The target is an extracellular membrane protein CFEM domain-containing protein from leotiomyceta.

Target sequence: MKAFFVALLALPTTLAAPLASEFPMQSLECTCMNAAGETRASGICQYLGGLLNSPGEWCFRAVSWAPAMDTVFNNEKCAEMWGSEWKKGFCKPVTLCQGLGGPDYYTPC

Starting nanobody, numbered sequentially along the chain: QVQLQESGGGLVQAGGSLRLSCAASGTISSSNPMGWYRQAPGKEREFVATILFSFLTFYADSVKGRFTISRDNAKNTVYLQMNSLKPEDTAVYYCAVLIPEDPGRNRYSAYWGQGTQVTVSS

Co-folded model of the target and the binder:
């Protein structure tokens, strides 16, 4: 049983919460990982409305209209995007605040 | 500038199907994701599906297995095949392209269509 899978079930889904964004907001940041523990999300992350959180390549949802990142960085999609070396998707909790562009834009806090 | 025009919405019975189309005019490439979003009355706009590079697809969990996104790059058109429709799918459906302008400052341009109404009766 993976702890981040339980945490995903406990997070309020921003897709199901129709009210204006309230900050700080609980969200997920996600990546694809190889056997060495290296992280990869760059390119795909930014094209889908995400940004990378340091250190490593952890993709958080940077705009309110972006997909939830666990629908992007799962095992099936990681293998499809980067090949079998990178087939493991991982997500962890991240707290987001309002970014510089207004309430539809997010940044880790 | 990019201009998007949706079509194919309408009234359908629960369990039915609809196919949405979105034709883009202006300068876009297959590397620019095109997608579908929806907004029900009193709710925020939510992600439905997106396609990148004409093949890499992503779906909201609520529609996975029922909806299929596809793209015809020669026609600059994206499609959403919606099967097994439920009353909860009732919304205005928007086509969009998302272009990051300044990712370091969390700045994105989203180009939206006018929307097409989908109504699913029980």
């Amino acid at each position: 049983m993976k702890a981040f899978f339980v945490a995903l079930l406990a997070l309020p889904t921003t897709l199901a919460a129709p009210l204006a964004s309230e900050f700080p907001m609980q969200s997920l940041e996600c990546t694809c990982m190889n056997a060495a523990g290296e992280t990869r999300a760059s390119g795909i992350c930014q094209y889908l409305g995400g940004l990378l959180n340091s250190p490593g390549e952890w993709c958080f949802r940077a705009v309110s209209w972006a997909p939830a990142m666990d629908t992007v960085f799962n095992n099936e999609k990681c293998a499809e995007m980067w090949g079998s070396e990178w087939k493991k998707g991982f997500c962890k909790p991240v707290t987001l605040c309002q970014g510089l562009g207004g309430p539809d834009y997010y940044t880790p806090c | 500038q990019v201009q998007l025009q949706e079509s194919g919405g309408g009234l359908v019975q629960a369990g039915g199907s609809l196919r949405l189309s979105c034709a883009a005019s202006g300068t876009i490439s297959s590397s620019n994701p095109m997608g579908w979003y929806r907004q029900a009355p009193g709710k925020e706009r939510e992600f439905v599906a997106t396609i990148l590079f004409s093949f890499l697809t992503f779906y909201a969990d609520s529609v996975k297995g029922r909806f299929t996104i596809s793209r015809d790059n020669a026609k600059n058109t994206v499609y959403l095949q919606m099967n097994s429709l439920k009353p909860e799918d009732t919304a205005v459906y928007y086509c969009a392209v998302l272009i990051p302008e300044d990712p370091g400052r969390n700045r994105y341009s989203a180009y939206w269509g006018q929307g097409t109404q989908v109504t699913v009766s029980s």

The structures and binding outcomes described here are all computed, and none comes from an experiment.

## Positions 33 and 58

The first mutant changes the binder's Pro33 to Phe and Phe58 to Trp, and predicted binding is much weaker than for the starting design, which serves as the baseline. Originally, Pro33 in CDR1 rests against target Tyr47, while Phe58 in CDR2 lies among target Leu48, Val72, Lys77 and Met81. The mutant cannot be placed reliably on the target. Either larger ring may crowd its site.

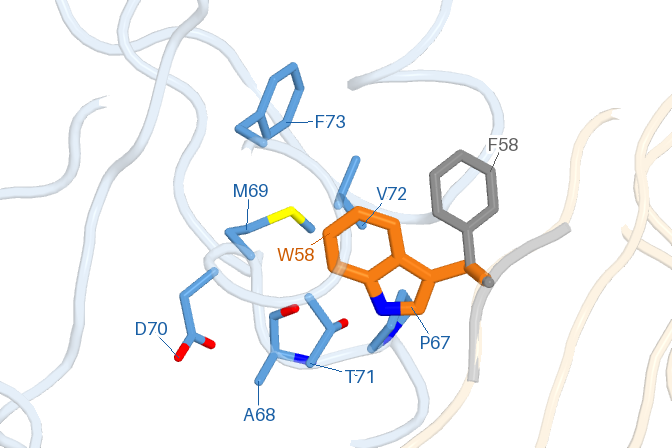
Phe58 to Trp is overlaid on the baseline pose near target Pro67 and Val72, with the old side chain gray, the new one orange and target residues blue. The close-ups each come from a single predicted structure, whose polar contacts are dashed; the discussion ignores those that don't recur across predictions.

## Positions 31 and 106

Changing Ser31 to Tyr and Asn106 to Trp weakens predicted binding. Residue 31 only grazes target Tyr47 in either form. In CDR3, Asn106 packs against target Leu51 and Tyr105 and hydrogen-bonds to the backbone of target Tyr106. The tryptophan trades all this for contact with target Gln46 as the binder shifts, a plausible source of the loss.

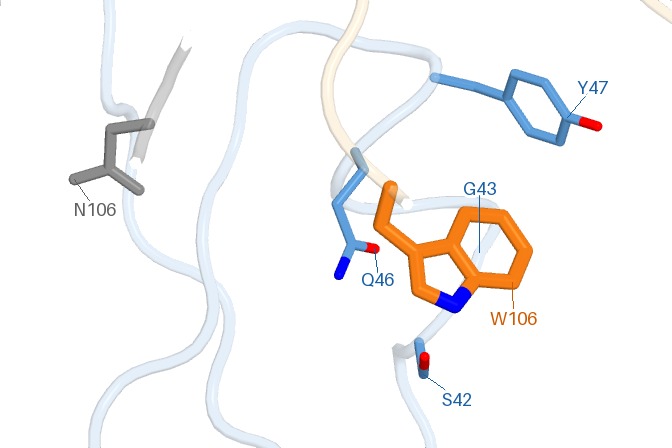
Asn106 to Trp is shown in the new pose near target Gln46 and Tyr47.

## Position 98

With Leu98 to Ile alone, predicted binding is weaker. This CDR3 leucine spans target Leu48 and Trp65, whereas isoleucine meets target Tyr47 instead. The binder moves, and its Asn106 and Tyr108 lose hydrogen bonds to the target backbone. The two side chains are equally large and hydrophobic, so the position of the branch probably matters.

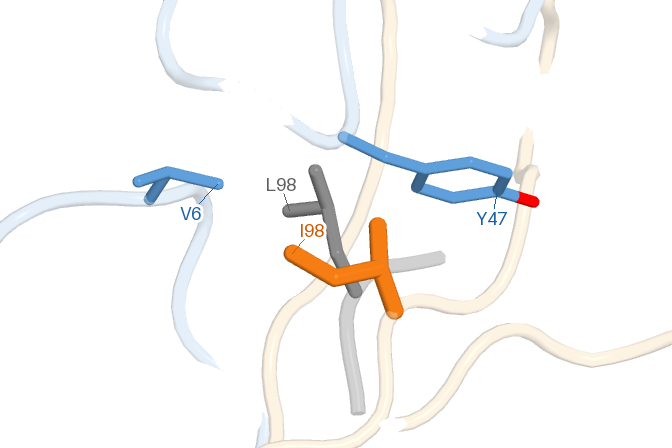
Leu98 to Ile is shown in the new pose with target Val6 and Tyr47.

## Positions 59 and 103

Tyr59 to Gly, paired with Pro103 to His, gives weaker predicted binding. The original residues brush target Thr71 and Leu51, respectively, and neither replacement keeps a lasting contact. The pose shifts, and the binder's Asn106 and Tyr108 again lose hydrogen bonds. Adding a glycine and removing a proline may both loosen the loops.

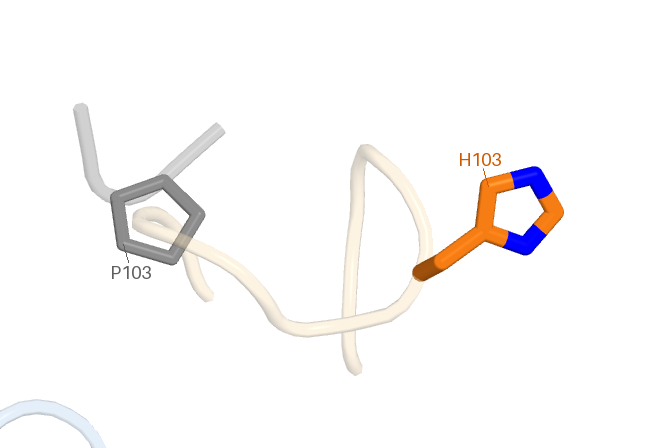
Pro103 to His is shown in the new pose, with no target residue close enough to draw.

## Positions 33 and 103

Predicted binding is stronger with Pro33 to Ala and Pro103 to Ile, and this mutant becomes the baseline. Ala33 touches target Tyr47 more lightly than proline does, while Ile103 packs against target Gln46. The binder's Tyr37 and Tyr108 gain hydrogen bonds to the backbone of target Trp65 and Gln46, respectively, though Asn106 loses its own. Extra room at 33 and added packing at 103 could both contribute.

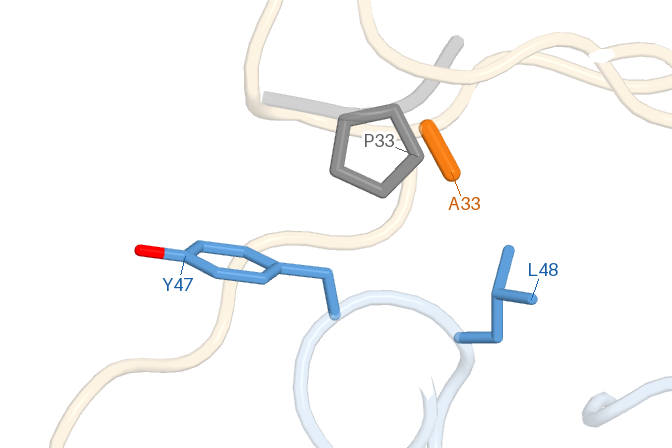
Pro33 to Ala is shown beside target Tyr47 and Leu48.

## Positions 31 and 106 revisited

Ser31 to Met together with Asn106 to Met leaves predicted binding weaker. Before and after, residue 31 packs against target Tyr47 and residue 106 against target Leu51. The longer side chains find no new partners, and the contacts do not explain the decline.

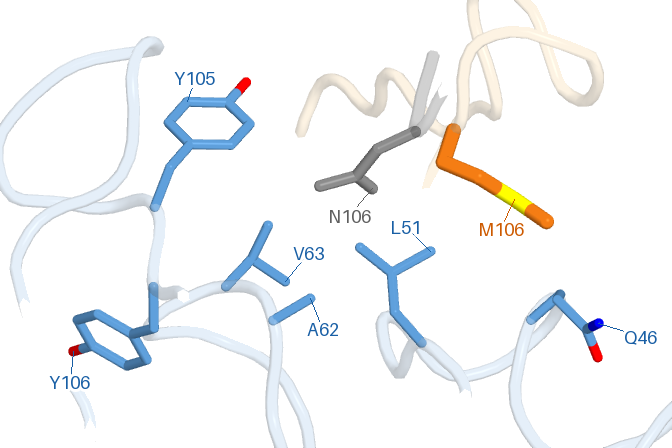
Asn106 to Met is shown near target Gln46, Leu51 and Tyr105.

## Positions 99, 103 and 110

Three CDR3 mutations, Ile99 to Val, Ile103 to Glu and Ala110 to Leu, make predicted binding much weaker. Residue 99 has no stable target contact in either form, and residue 110 stays against target Trp65. Glu103 gives up the packing on target Gln46 and finds no partner for its charge. That is a likely cost, although the other mutations may share responsibility.

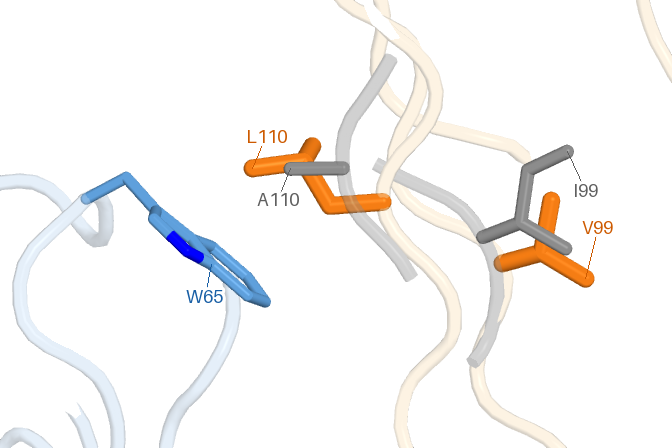
Ala110 to Leu and Ile99 to Val are shown with target Trp65.

## Positions 52, 53 and 110

The combination of Leu52 to Tyr, Phe53 to Asp and Ala110 to Ile is also predicted to bind much more weakly. In a shifted pose, CDR2 residue 52 keeps target Tyr47 but exchanges target Leu48 for Ile44. Asp53 loses the phenylalanine's contact with target Tyr47, and Ile110 only skims target Trp65. A carboxylate is probably a poor substitute for a ring against this largely nonpolar patch.

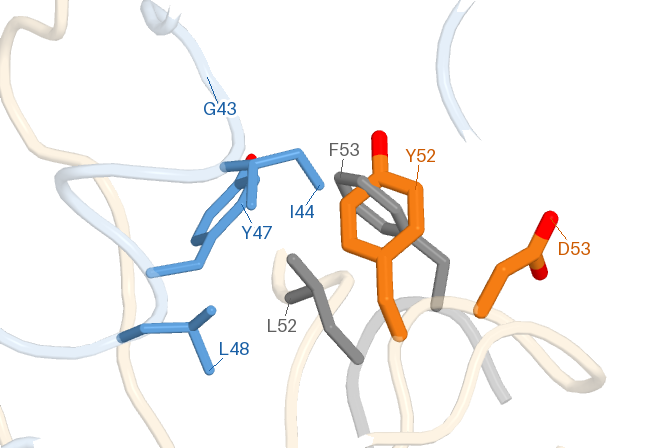
Leu52 to Tyr and Phe53 to Asp are shown near target Ile44, Tyr47 and Leu48.

## Position 110

Ala110 to Val leaves predicted binding essentially unchanged, and the baseline keeps alanine. Both side chains lie against target Trp65. Elsewhere, the binder's Phe53 gains target Ile44 while Phe58 loses target Met81. The site appears to tolerate a little more bulk without rewarding it.

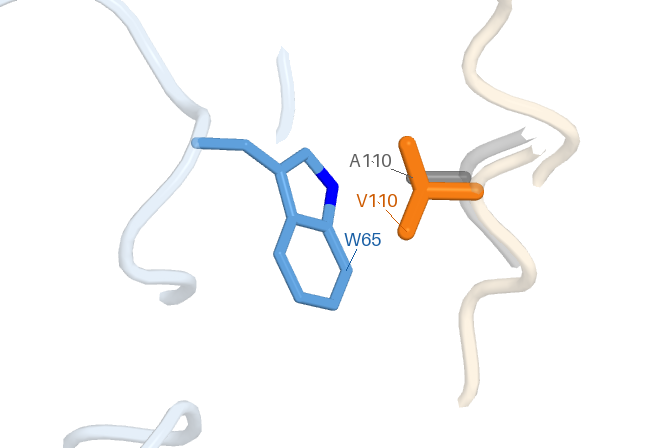
Ala110 to Val is shown beside target Trp65.

## Position 50

Thr50 to Ser removes just one methyl group from CDR2, yet predicted binding is much weaker. Threonine lightly touches target Leu48 and Pro67, and serine reaches only Leu48. The binder's Phe58 loses target Met81, but it also does so in the neutral mutant above. The contacts hardly account for so large an effect; the methyl may help support neighboring side chains.

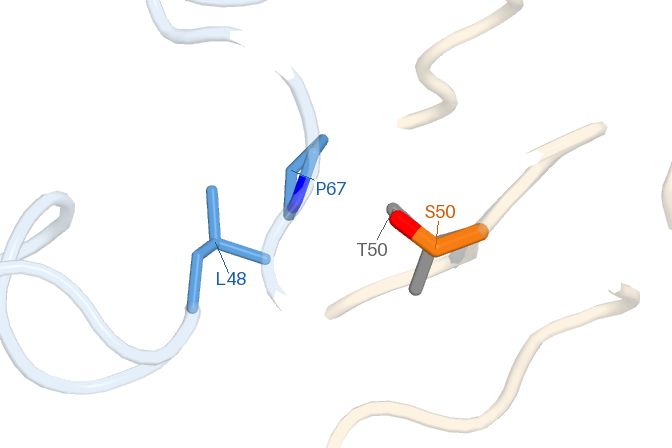
Thr50 to Ser is shown with target Leu48 and Pro67.

## Position 108

Predicted binding weakens when Tyr108 changes to Arg. The CDR3 tyrosine packs against target Gly49, Val63 and Trp65 and hydrogen-bonds to the backbone of target Gln46 and Gly50. Arginine holds none of these contacts, and the binder shifts. A flexible, charged chain seems ill suited to a surface that accommodates a flat ring.

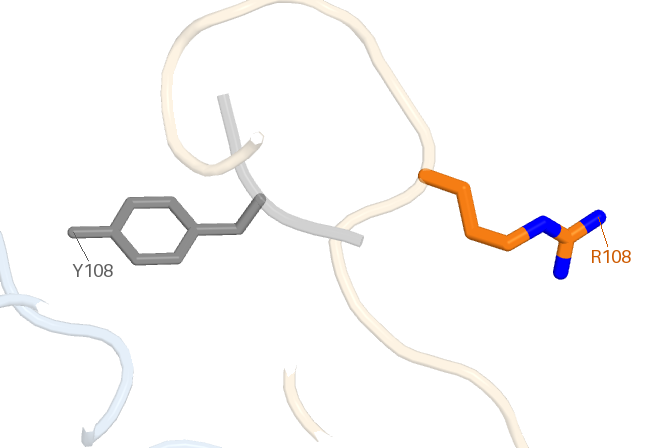
Tyr108 to Arg is shown in the new pose, with no target residue within drawing range.

## Position 100

Pro100 to Val strengthens predicted binding and is carried into the baseline. Either residue makes only glancing contact with target Gln46 and Tyr47. The gains lie nearby, where the binder's Ile103 reaches target Tyr47 and Tyr108 reaches target Leu51. Releasing proline's backbone constraint may let CDR3 settle more closely.

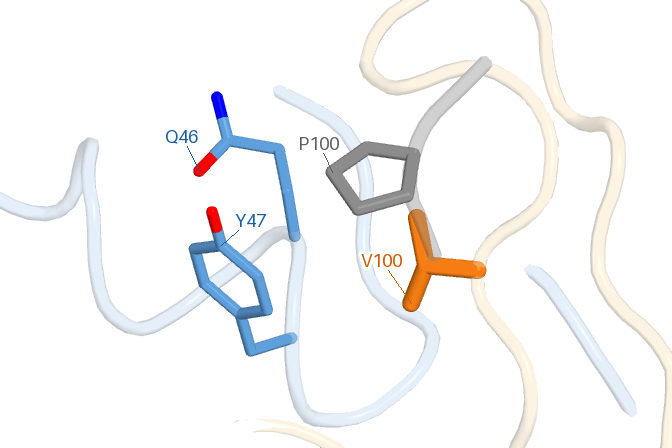
Pro100 to Val is shown beside target Gln46 and Tyr47.

## Positions 53, 100 and 104

For Phe53 to Leu, Val100 to Leu and Gly104 to Leu together, predicted binding is much weaker. Leu100 packs against target Tyr47, but Leu53 loses the ring's contacts with target Ile44 and Tyr47, and Leu104 loses glycine's faint contact with target Leu51. The two CDR3 contacts just gained also disappear. Hydrophobicity alone seems insufficient when the shapes differ.

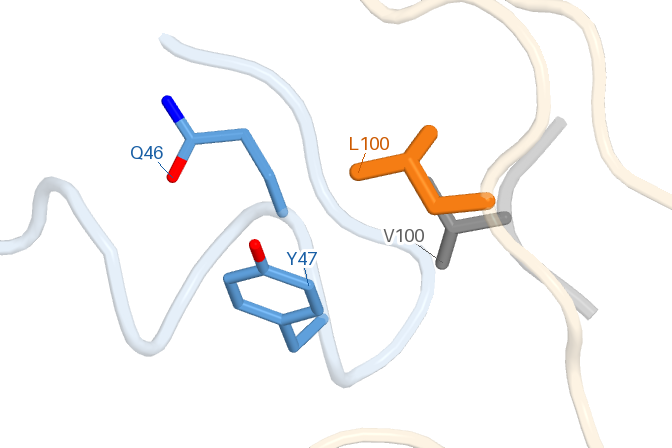
Val100 to Leu is shown beside target Gln46 and Tyr47.

## Positions 53, 98 and 103

A mutant carrying Phe53 to Met, Leu98 to Phe and Ile103 to Pro has weaker predicted binding. Met53, like aspartate and leucine there, makes no lasting target contact. Phe98 leaves target Trp65 for Tyr47, and the pose shifts, as with isoleucine at that position. Pro103 replaces packing on target Gln46 and Tyr47 with a backbone hydrogen bond to target Ser42. Any of these changes could contribute.

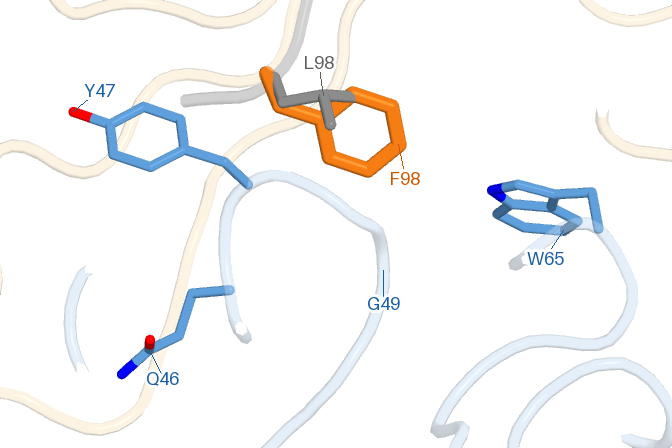
Leu98 to Phe is shown in the new pose near target Tyr47 and Trp65.

## Positions 33, 59 and 108

Ala33 to Ile, Tyr59 to Phe and Tyr108 to Pro together yield much weaker predicted binding. Ile33 packs against target Tyr47, and Phe59 loses a marginal contact with target Thr71. Pro108 retains packing on target Gly49, Leu51 and Val63 but none of the tyrosine's hydrogen bonds, and the binder shifts. Crowding at 33 or a constrained backbone at 108 could be responsible.

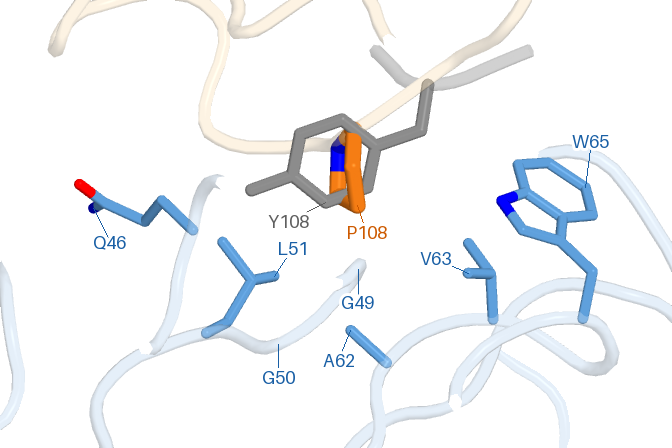
Tyr108 to Pro is shown among target Gly49, Leu51, Ala62 and Val63.

## Positions 52, 104 and 108

With Leu52 to Ile, Gly104 to Ala and Tyr108 to Phe, predicted binding is stronger, and all three enter the baseline. Ile52 adds target Ile44 to its contacts with Tyr47 and Leu48, while Ala104 makes no stable contact. Phe108 gives up the tyrosine's hydrogen bonds but keeps its packing and adds target Trp65. In the shifted pose, binder framework residues Arg45 and Phe47 also engage that tryptophan. No single mutation can take the credit, but the hydroxyl at 108 appears dispensable in this setting.

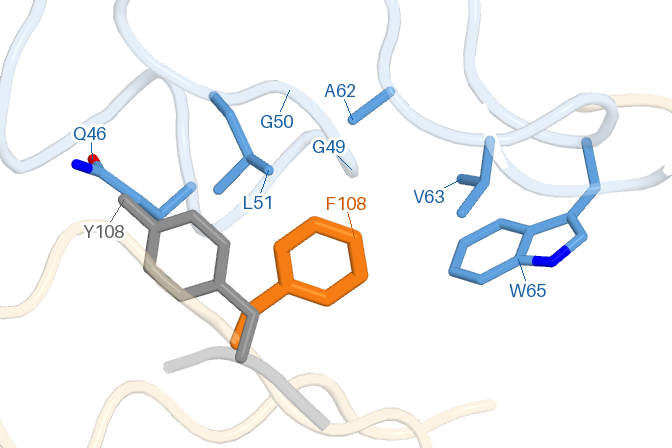
Tyr108 to Phe is shown in the new pose among target Gln46, Gly49, Leu51, Val63 and Trp65.

## Position 100 revisited

Reverting Val100 to Pro makes predicted binding weaker. Valine now packs against target Gln46 and Tyr47, whereas proline keeps only Tyr47. The binder's Asn106 and Phe108 also lose target Gln46, and Ile103 loses target Gly43. This again suggests that valine helps position the whole loop.

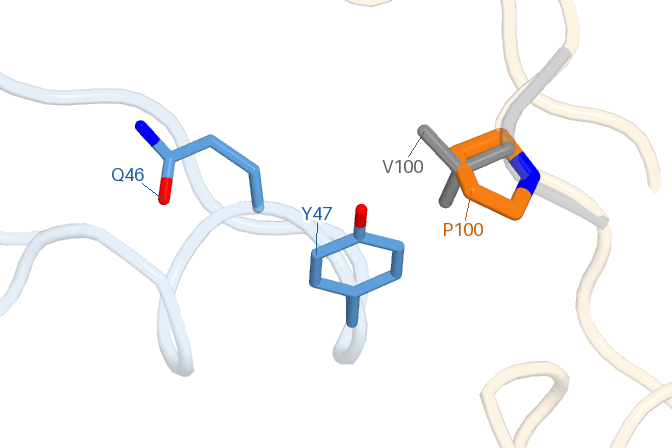
Val100 to Pro is shown in the new pose beside target Gln46 and Tyr47.

## The resulting design

The best design carries Pro33 to Ala, Leu52 to Ile, Pro100 to Val, Pro103 to Ile, Gly104 to Ala and Tyr108 to Phe. Its interface is modelled with confidence, and its predicted binding is much stronger than that of the starting nanobody.

Final sequence: QVQLQESGGGLVQAGGSLRLSCAASGTISSSNAMGWYRQAPGKEREFVATIIFSFLTFYADSVKGRFTISRDNAKNTVYLQMNSLKPEDTAVYYCAVLIVEDIARNRFSAYWGQGTQVTVSS

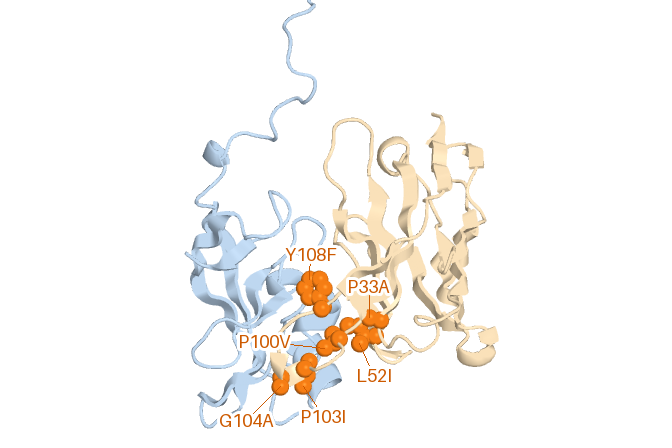
The final complex is shown with the target pale blue, the binder pale orange and the mutated side chains as orange spheres.

## What the target wants

The predictions favor closely fitted, mostly nonpolar side chains around target Gln46, Tyr47, Leu48 and Trp65. Around target Tyr47, the binder does best with a small residue at 33, isoleucine at 52 and an aromatic ring at 53, although these are only tested in combinations. Binder Phe58 covers target Leu48, Val72, Lys77 and Met81, and nearby Thr50 is strongly preferred to serine.

In CDR3, the predictions favor Val100 and Ile103 against target Gln46, with polar Asn106 hydrogen-bonding to it. They also favor an aromatic ring at 108, lying across target Gly49, Leu51 and Val63. Leu98, a small residue at 110 and the framework's Tyr37, Arg45, Phe47 and Trp112 surround target Trp65.

The changes to avoid are proline at 100, isoleucine at 98, serine at 50 and arginine at 108, each of which weakens predicted binding on its own. Combined mutants also caution against bulk at 31, 33 and 106, acidic residues at 53 and 103, and proline at 108.